# Side-chain swaps in a minibinder against a Pseudomonas DotU protein

A tryptophan near the target's C-terminus marked one edge of this binding site, beside a largely hydrophobic surface formed by several helices. The target was a DotU family type IV/VI secretion system protein from Pseudomonas aeruginosa, and the binder was a helical design of 63 residues.

Target sequence: HPWHILGVAVERALELSTRITRRLWRSAFASVGDAAGVQVKAMVYAFVALVDETLVFSAWPGQGAWQEKPLESHLYGSRQAGEYLPLAIKRLLDERAPASRDLANVYLQCLILGFRGRLRGPRGEALHEKWRQALFAFAWQREADAADLGRRLE

Starting binder: MTEEEARRLREALAILVDPEIDGDSPATRRIIRAFLRALVAILRLIGADEQARDAEEAADALD

Here is the predicted structure of the unmutated complex.
């Protein structure tokens, strides 16, 4: 019975997480169009990273099996999100391209919702908070500046 | 989910639904709503029902 229940739990989690990832992909493309495809891909990857963090570090019947083969491995063939997503966040904050505002907001949500990756541990927590603050300021800065300028010209 | 993690989730949700934040594009709002609804399903899978309910309420507020 236990092994039967474990296999069903993992199969259901994979089916569910794959289905909701595909739904997210379709919704993001419908929202931003083909011209922003690189950013949509990055947004979906960030979601996959958060799902894997949640399922690897939470107590549930499939925890161990998920650690051995996370959703990222099924969809991308890799197991690098714990290092890659922090590097992607750092690159975004270094460049601060105006077109990356939506992606910055998605990264912020991933951090707030619990993504740590290689930032897990005492030394990473301070950087995690610093990045949350920087992502928030960047993601909202442009819209606030535009509104403030409009008021000042009146 | 720890108490600190739950508190940070509520902080994130408050930011997302704050009507005073004028920076959201319609595209960003749809993506974040879809992200939150997907997270609800994951939170329920692991038995974090209170947090799932909080995330669902926030997603509904973005409609």
């Amino acid at each position: 019975h236990p092994w039967h229940i474990l296999g069903v739990a993992v199969e259901r989690a994979l089916e569910l997480s794959t289905r909701i990832t595909r739904r997210l992909w379709r919704s993001a493309f419908a929202s931003v169009g083909d011209a922003a495809g690189v950013q949509v891909k990055a947004m979906v990857y960030a979601f996959v990273a958060l799902v894997d963090e949640t399922l690897v570090f939470s107590a549930w019947p499939g925890q161990g099996a998920w650690q051995e083969k996370p959703l990222e491995s099924h969809l991308y063939g890799s197991r690098q999100a714990g290092e890659y997503l922090p590097l992607a966040i750092k690159r975004l904050l270094d460049e601060r391209a105006p077109a990356s505002r939506d992606l910055a907001n998605v990264y912020l949500q991933c951090l707030i919702l619990g993504f740590r990756g290689r930032l897990r541990g005492p030394r990473g927590e301070a950087l995690h908070e610093k990045w949350r603050q920087a992502l928030f300021a960047f993601a909202w800065q442009r819209e606030a500046d535009a509104a403030d300028l409009g008021r000042r010209l009146e | 989910m720890t108490e600190e993690e739950a508190r940070r989730l509520r902080e994130a949700l408050a930011i997302l639904v704050d009507p005073e934040i004028d920076g959201d594009s319609p595209a960003t709002r749809r993506i974040i709503r879809a992200f939150l609804r997907a997270l609800v399903a994951i939170l329920r899978l692991i038995g974090a029902d209170e947090q799932a309910r909080d995330a669902e309420e926030a997603a509904d507020a973005l409609d």

Every structure and outcome here reflects a prediction of the interface, and none was measured in a lab.

The binder's second helix made most of the starting contacts, while helix 1 lay against target Q109, I112 and L113, and the loop between them met that tryptophan, W140. Each mutant was compared with its parent, meaning the best design up to that point.

## R30A

Binder R30, in helix 2, only grazed target S27, A30 and S31. The alanine mutant was predicted to bind worse. It had no reliable bound pose, and such light contacts do not readily explain the loss.

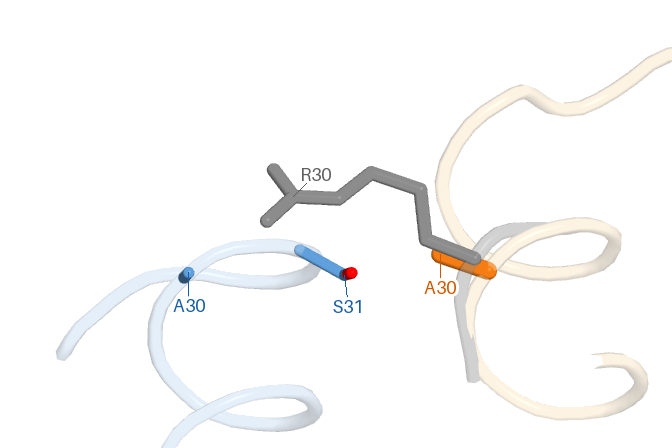
R30A beside target A30 and S31, with the old side chain gray, the new one orange and target residues blue. These views use one predicted model apiece and draw its polar contacts as dashes; the description keeps to bonds found in a majority of the models.

## D24E and I31V

Binder loop residue D24 rested on target W140, and I31 in helix 2 sat against target A28, S31 and M43. The predicted effect was negative. The mutant could not be placed confidently, and either the longer acid or the smaller valine may have spoiled the fit.

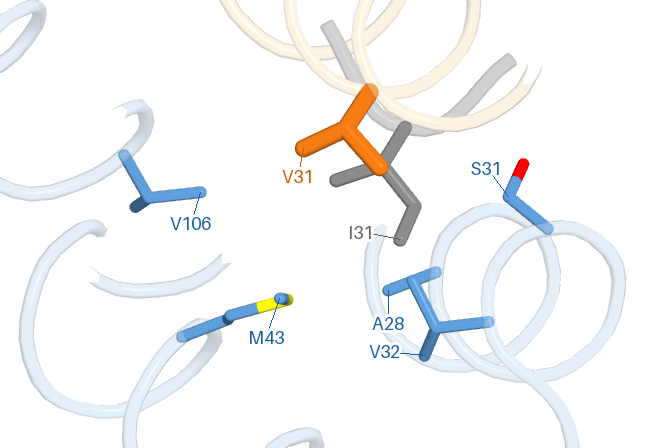
I31V among target A28, S31 and M43.

## A27S and I31V

The same valine swap was paired with a change at binder A27, which touched target S31 one helical turn earlier. This pair was predicted to be damaging, again without a dependable pose. The shared I31V was a natural suspect, though it was never tested alone.

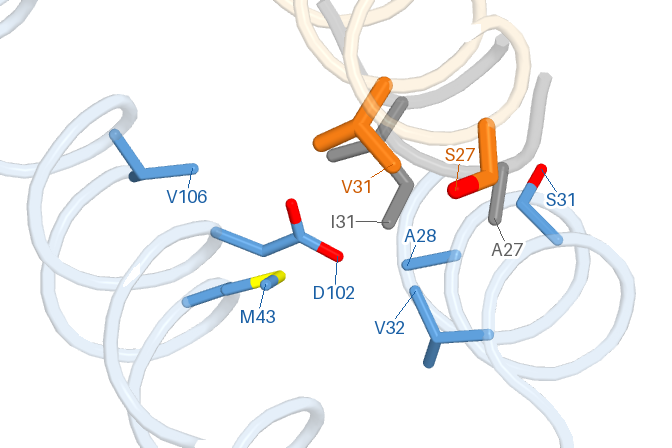
A27S and I31V near target S31, M43 and D102.

## I21G and I31L

Binder I21 leaned on target W140 from the loop, and I31 faced target M43. The mutant was predicted to bind worse, and its placement was uncertain. Glycine may have loosened the loop, or leucine's different branching may have fitted poorly.

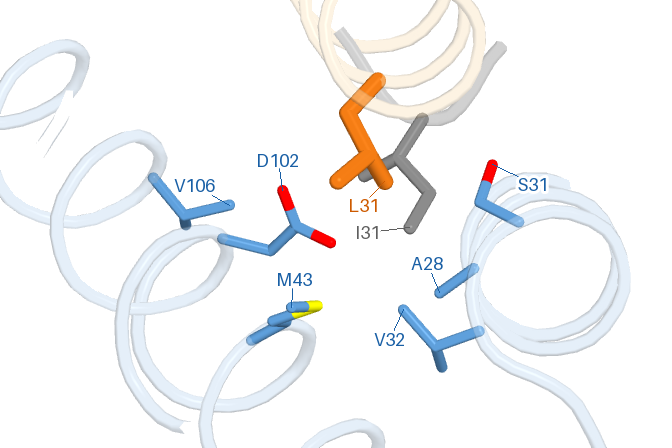
I31L with target A28, S31, M43 and V106.

## A38L and A41W

In helix 2, binder A38 contacted target I20 and F47, while A41 contacted target L16. The predicted effect was strongly negative. No convincing pose emerged, possibly because the added bulk held the helix away from the target.

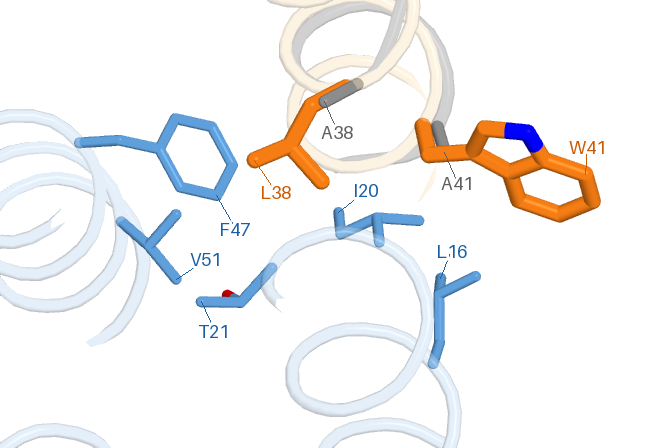
A38L and A41W laid onto the parent's pose, near target L16, I20 and F47.

## D22T and I32K

Binder loop residue D22 had no consistent partner, and I32 in helix 2 just brushed target N105. This mutant was predicted to bind far better and became the parent.

T22 now lay on target W140, and K32 on target Q109. Threonine plausibly suited the aromatic ring better than a charged aspartate, while lysine offered a long, polar-tipped side chain to a patch of amides. Their separate contributions remained unknown.

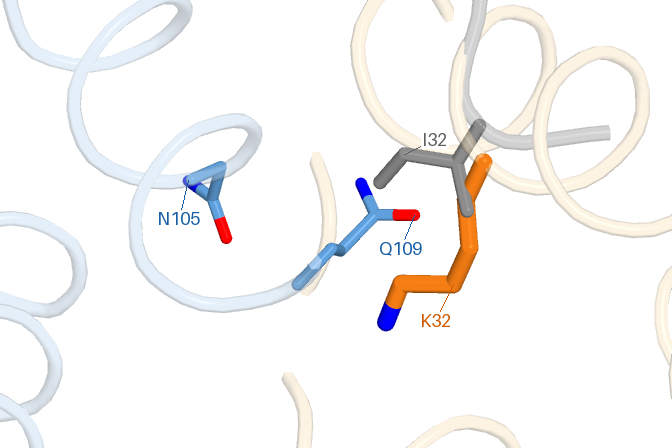
I32K beside target N105 and Q109.

## L16Y and D24S

In the new parent, L16 of binder helix 1 contacted target Q109, I112 and L113, while D24 skimmed target N105 and W140. The swaps were predicted to be very damaging. Y16 kept only Q109, and S24 had no stable contact. Lost hydrophobic packing at position 16 was a likely cause, although the loop swap may have contributed.

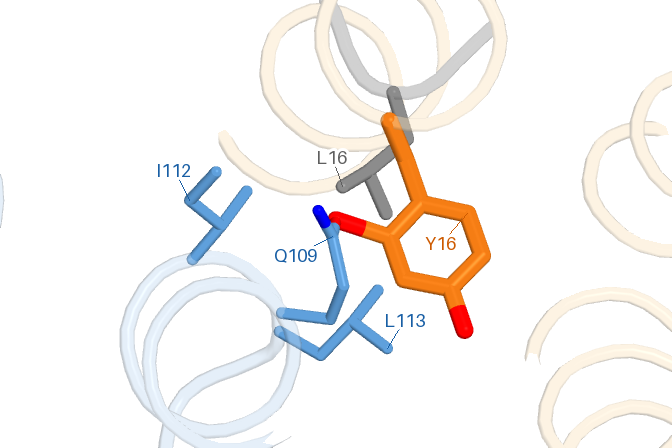
L16Y with target Q109, I112 and L113.

## G23L and I31T

Binder loop residue G23 lightly touched target W140, and I31 still met target A28, S31 and M43. Predicted binding was worse. L23 reached target R142, but T31 made only glancing contacts, and binder F35, I42 and L45 each lost some packing. All the mutants replacing I31 had fallen behind, suggesting a preference for isoleucine's shape, though each carried another swap.

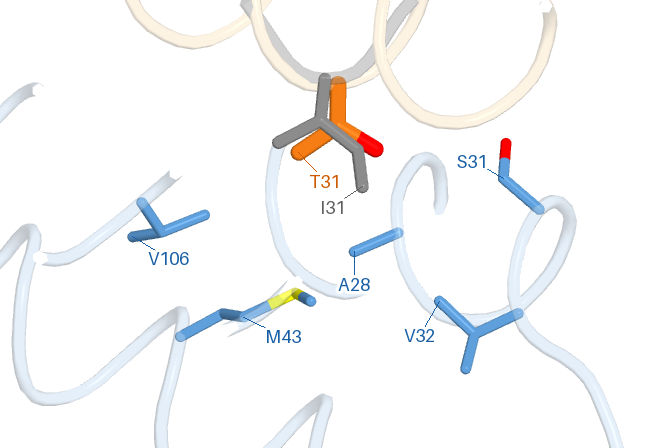
I31T near target A28, S31, M43 and V106.

## I15R and A41H

Binder I15, in helix 1, had no lasting target contact, and A41 lay against target L16 and I20. The predicted effect was positive, and both swaps were carried forward.

R15 settled on target F136, as arginine often does on aromatic rings, and H41 retained alanine's partners. Elsewhere, binder K32 gained a hydrogen bond to target N105 and L9 reached target I112, while binder L16, A38 and L45 gave up some packing.

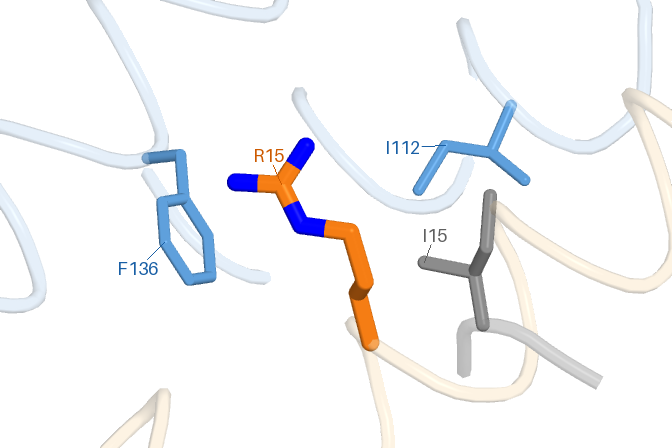
I15R beside target I112 and F136.

## H41A

This swap reverted binder H41, which covered target L16 and I20, while keeping R15. The reversion was predicted to bind worse. A41 held only target L16, and binder F35 and I42 lost target L24 and T54, respectively. Histidine therefore seemed to contribute in its own right, perhaps by helping seat helix 2.

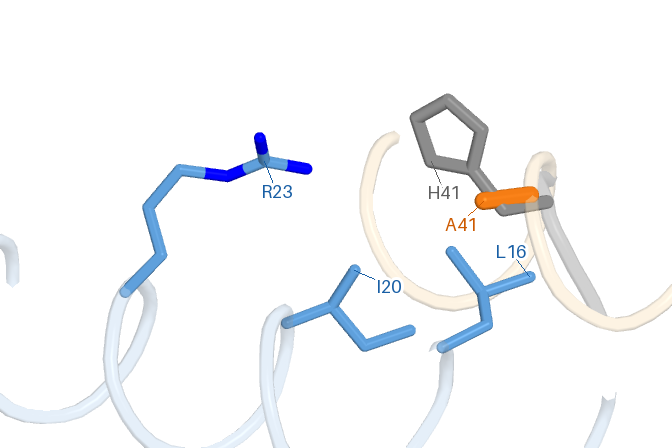
H41A with target L16, I20 and R23.

## L16D and A27M

Binder L16 rested on target Q109 and I112, and A27 on target S31. The mutant was predicted to bind far worse. D16 kept only I112, M27 reached target V32 and D102, and binder K32 lost its hydrogen bond to target N105. A charge beside I112 was probably costly. As with tyrosine, position 16 lost part of leucine's packing, but neither swap was isolated.

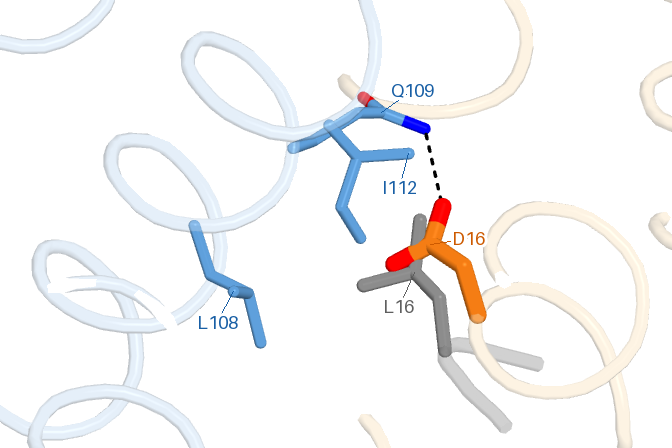
L16D near target L108, Q109 and I112.

## H41W

A larger ring replaced binder H41 over target L16 and I20. The predicted effect was negative. W41 touched the same residues, but neighboring I42 lost target T54, so the extra bulk may have nudged the helix without adding a partner.

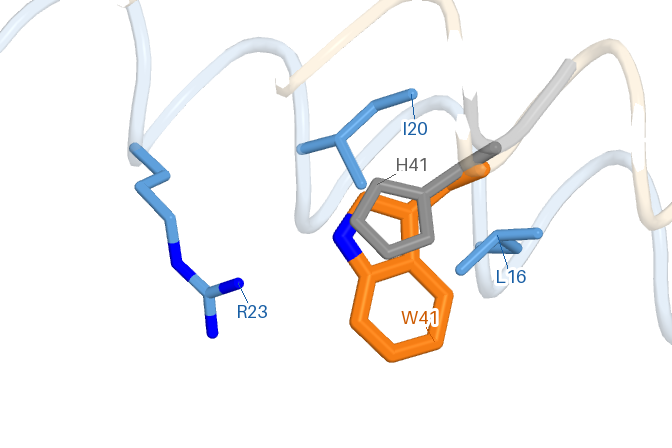
H41W beside target L16, I20 and R23.

## A34D and F35S

Midway along helix 2, binder A34 grazed target L24 and S27, while F35 nestled among target L24, F47, L50, V106, Q109, C110 and L113. The pair was predicted to be tolerated, with about no change, and the parent was kept.

S35 retained only faint contacts, but new hydrogen bonds joined binder D34 to target S27, S25 to target D102, and the K32 backbone to target Q109. These may have offset the missing ring, so F35S alone could not be assumed harmless.

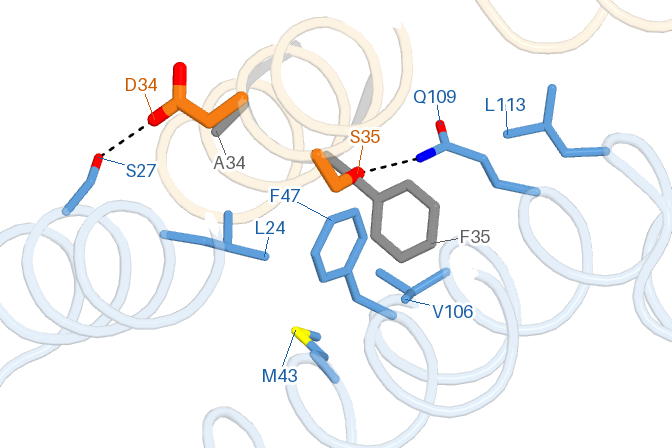
A34D and F35S among target L24, S27, F47 and Q109.

## S25D and L39G

Binder loop residue S25 brushed target D102 and R142, and L39 in helix 2 pressed against target L50 and L113. The swaps were predicted to be severely damaging. Neither new residue held a contact, the binder shifted, and its L9, I21 and A27 lost packing. Glycine probably left a hydrophobic gap and weakened the helix, though D25 could also have been repelled by target D102.

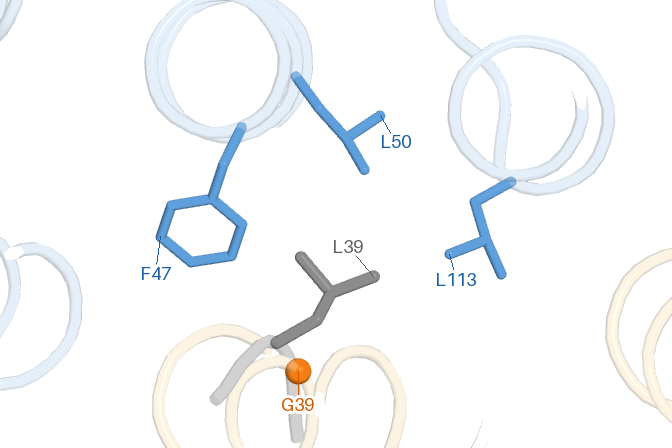
L39G with target F47, L50 and L113.

## L39Y

Here binder L39, against target L50 and L113, was changed alone. Tyrosine was predicted to be advantageous, and this mutant became the parent.

Y39 kept both partners, added target F47 and T54, and hydrogen-bonded to T54. The ring likely filled the hydrophobic space more fully while its hydroxyl found a polar partner. Packing also rearranged along helix 2, with binder L45 reaching target W60 and I31 trading target A28 for D102.

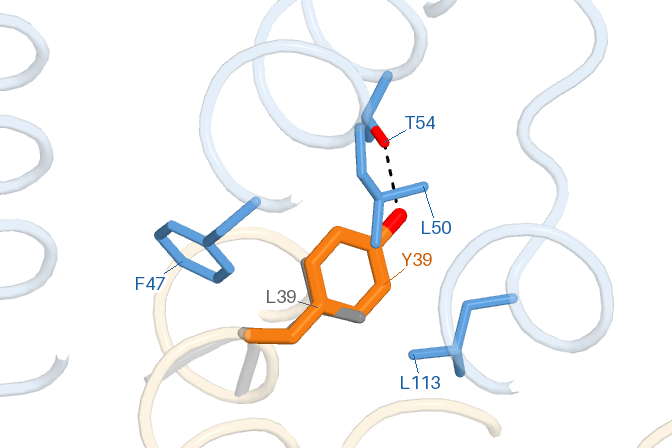
L39Y among target F47, L50, T54 and L113.

## H41P and D49E

Binder H41 lay on target L16 and I20, whereas D49 in helix 3 had no regular target contact. The predicted effect was roughly neutral, so the parent stayed. P41 touched only target L16, and E49 found no partner. The contacts do not explain this tolerance, since proline usually strains helices and alanine had fared worse than histidine with the same lone partner.

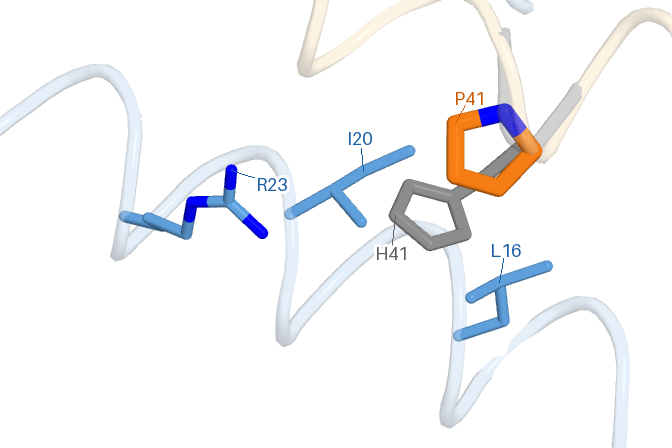
H41P near target L16, I20 and R23.

## What this target wants from a binder

The best design carried I15R, D22T, I32K, L39Y and A41H, and was predicted to bind far better than the start.

Final binder: MTEEEARRLREALARLVDPEITGDSPATRRIKRAFLRAYVHILRLIGADEQARDAEEAADALD

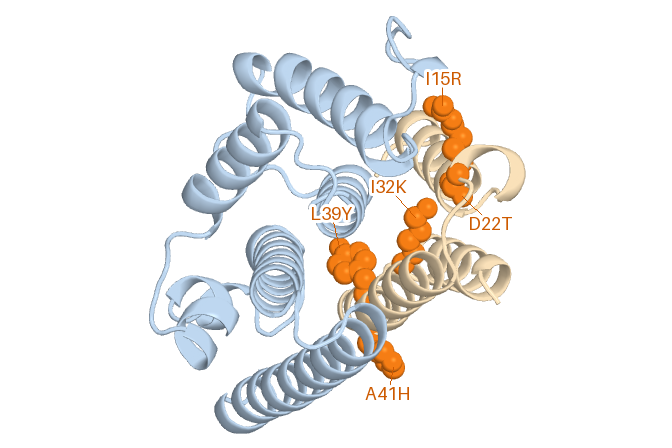
The final complex, with the target pale blue, the binder pale orange and side chains that differ from the start as orange spheres.

The predictions favored a mostly hydrophobic face on helix 2, with polar groups where the target could meet them. The clearest evidence supported tyrosine at binder position 39, spanning target F47, L50 and L113 and bonding to T54. At 41, histidine did better than alanine or tryptophan, although proline was tolerated in a pair. Binder F35 packed broadly but was replaceable by serine alongside A34D, and the untested I42, L45 and I46 completed the face.

Paired swaps gave less certain support to binder T22 on target W140, K32 by target Q109 and R15 on target F136. The predictions also favored keeping binder R30 and the aliphatic side chains of L16 and I31. They argued against glycine at 21 or 39, aspartate or tyrosine at 16, and bulky residues at 38 and 41 together.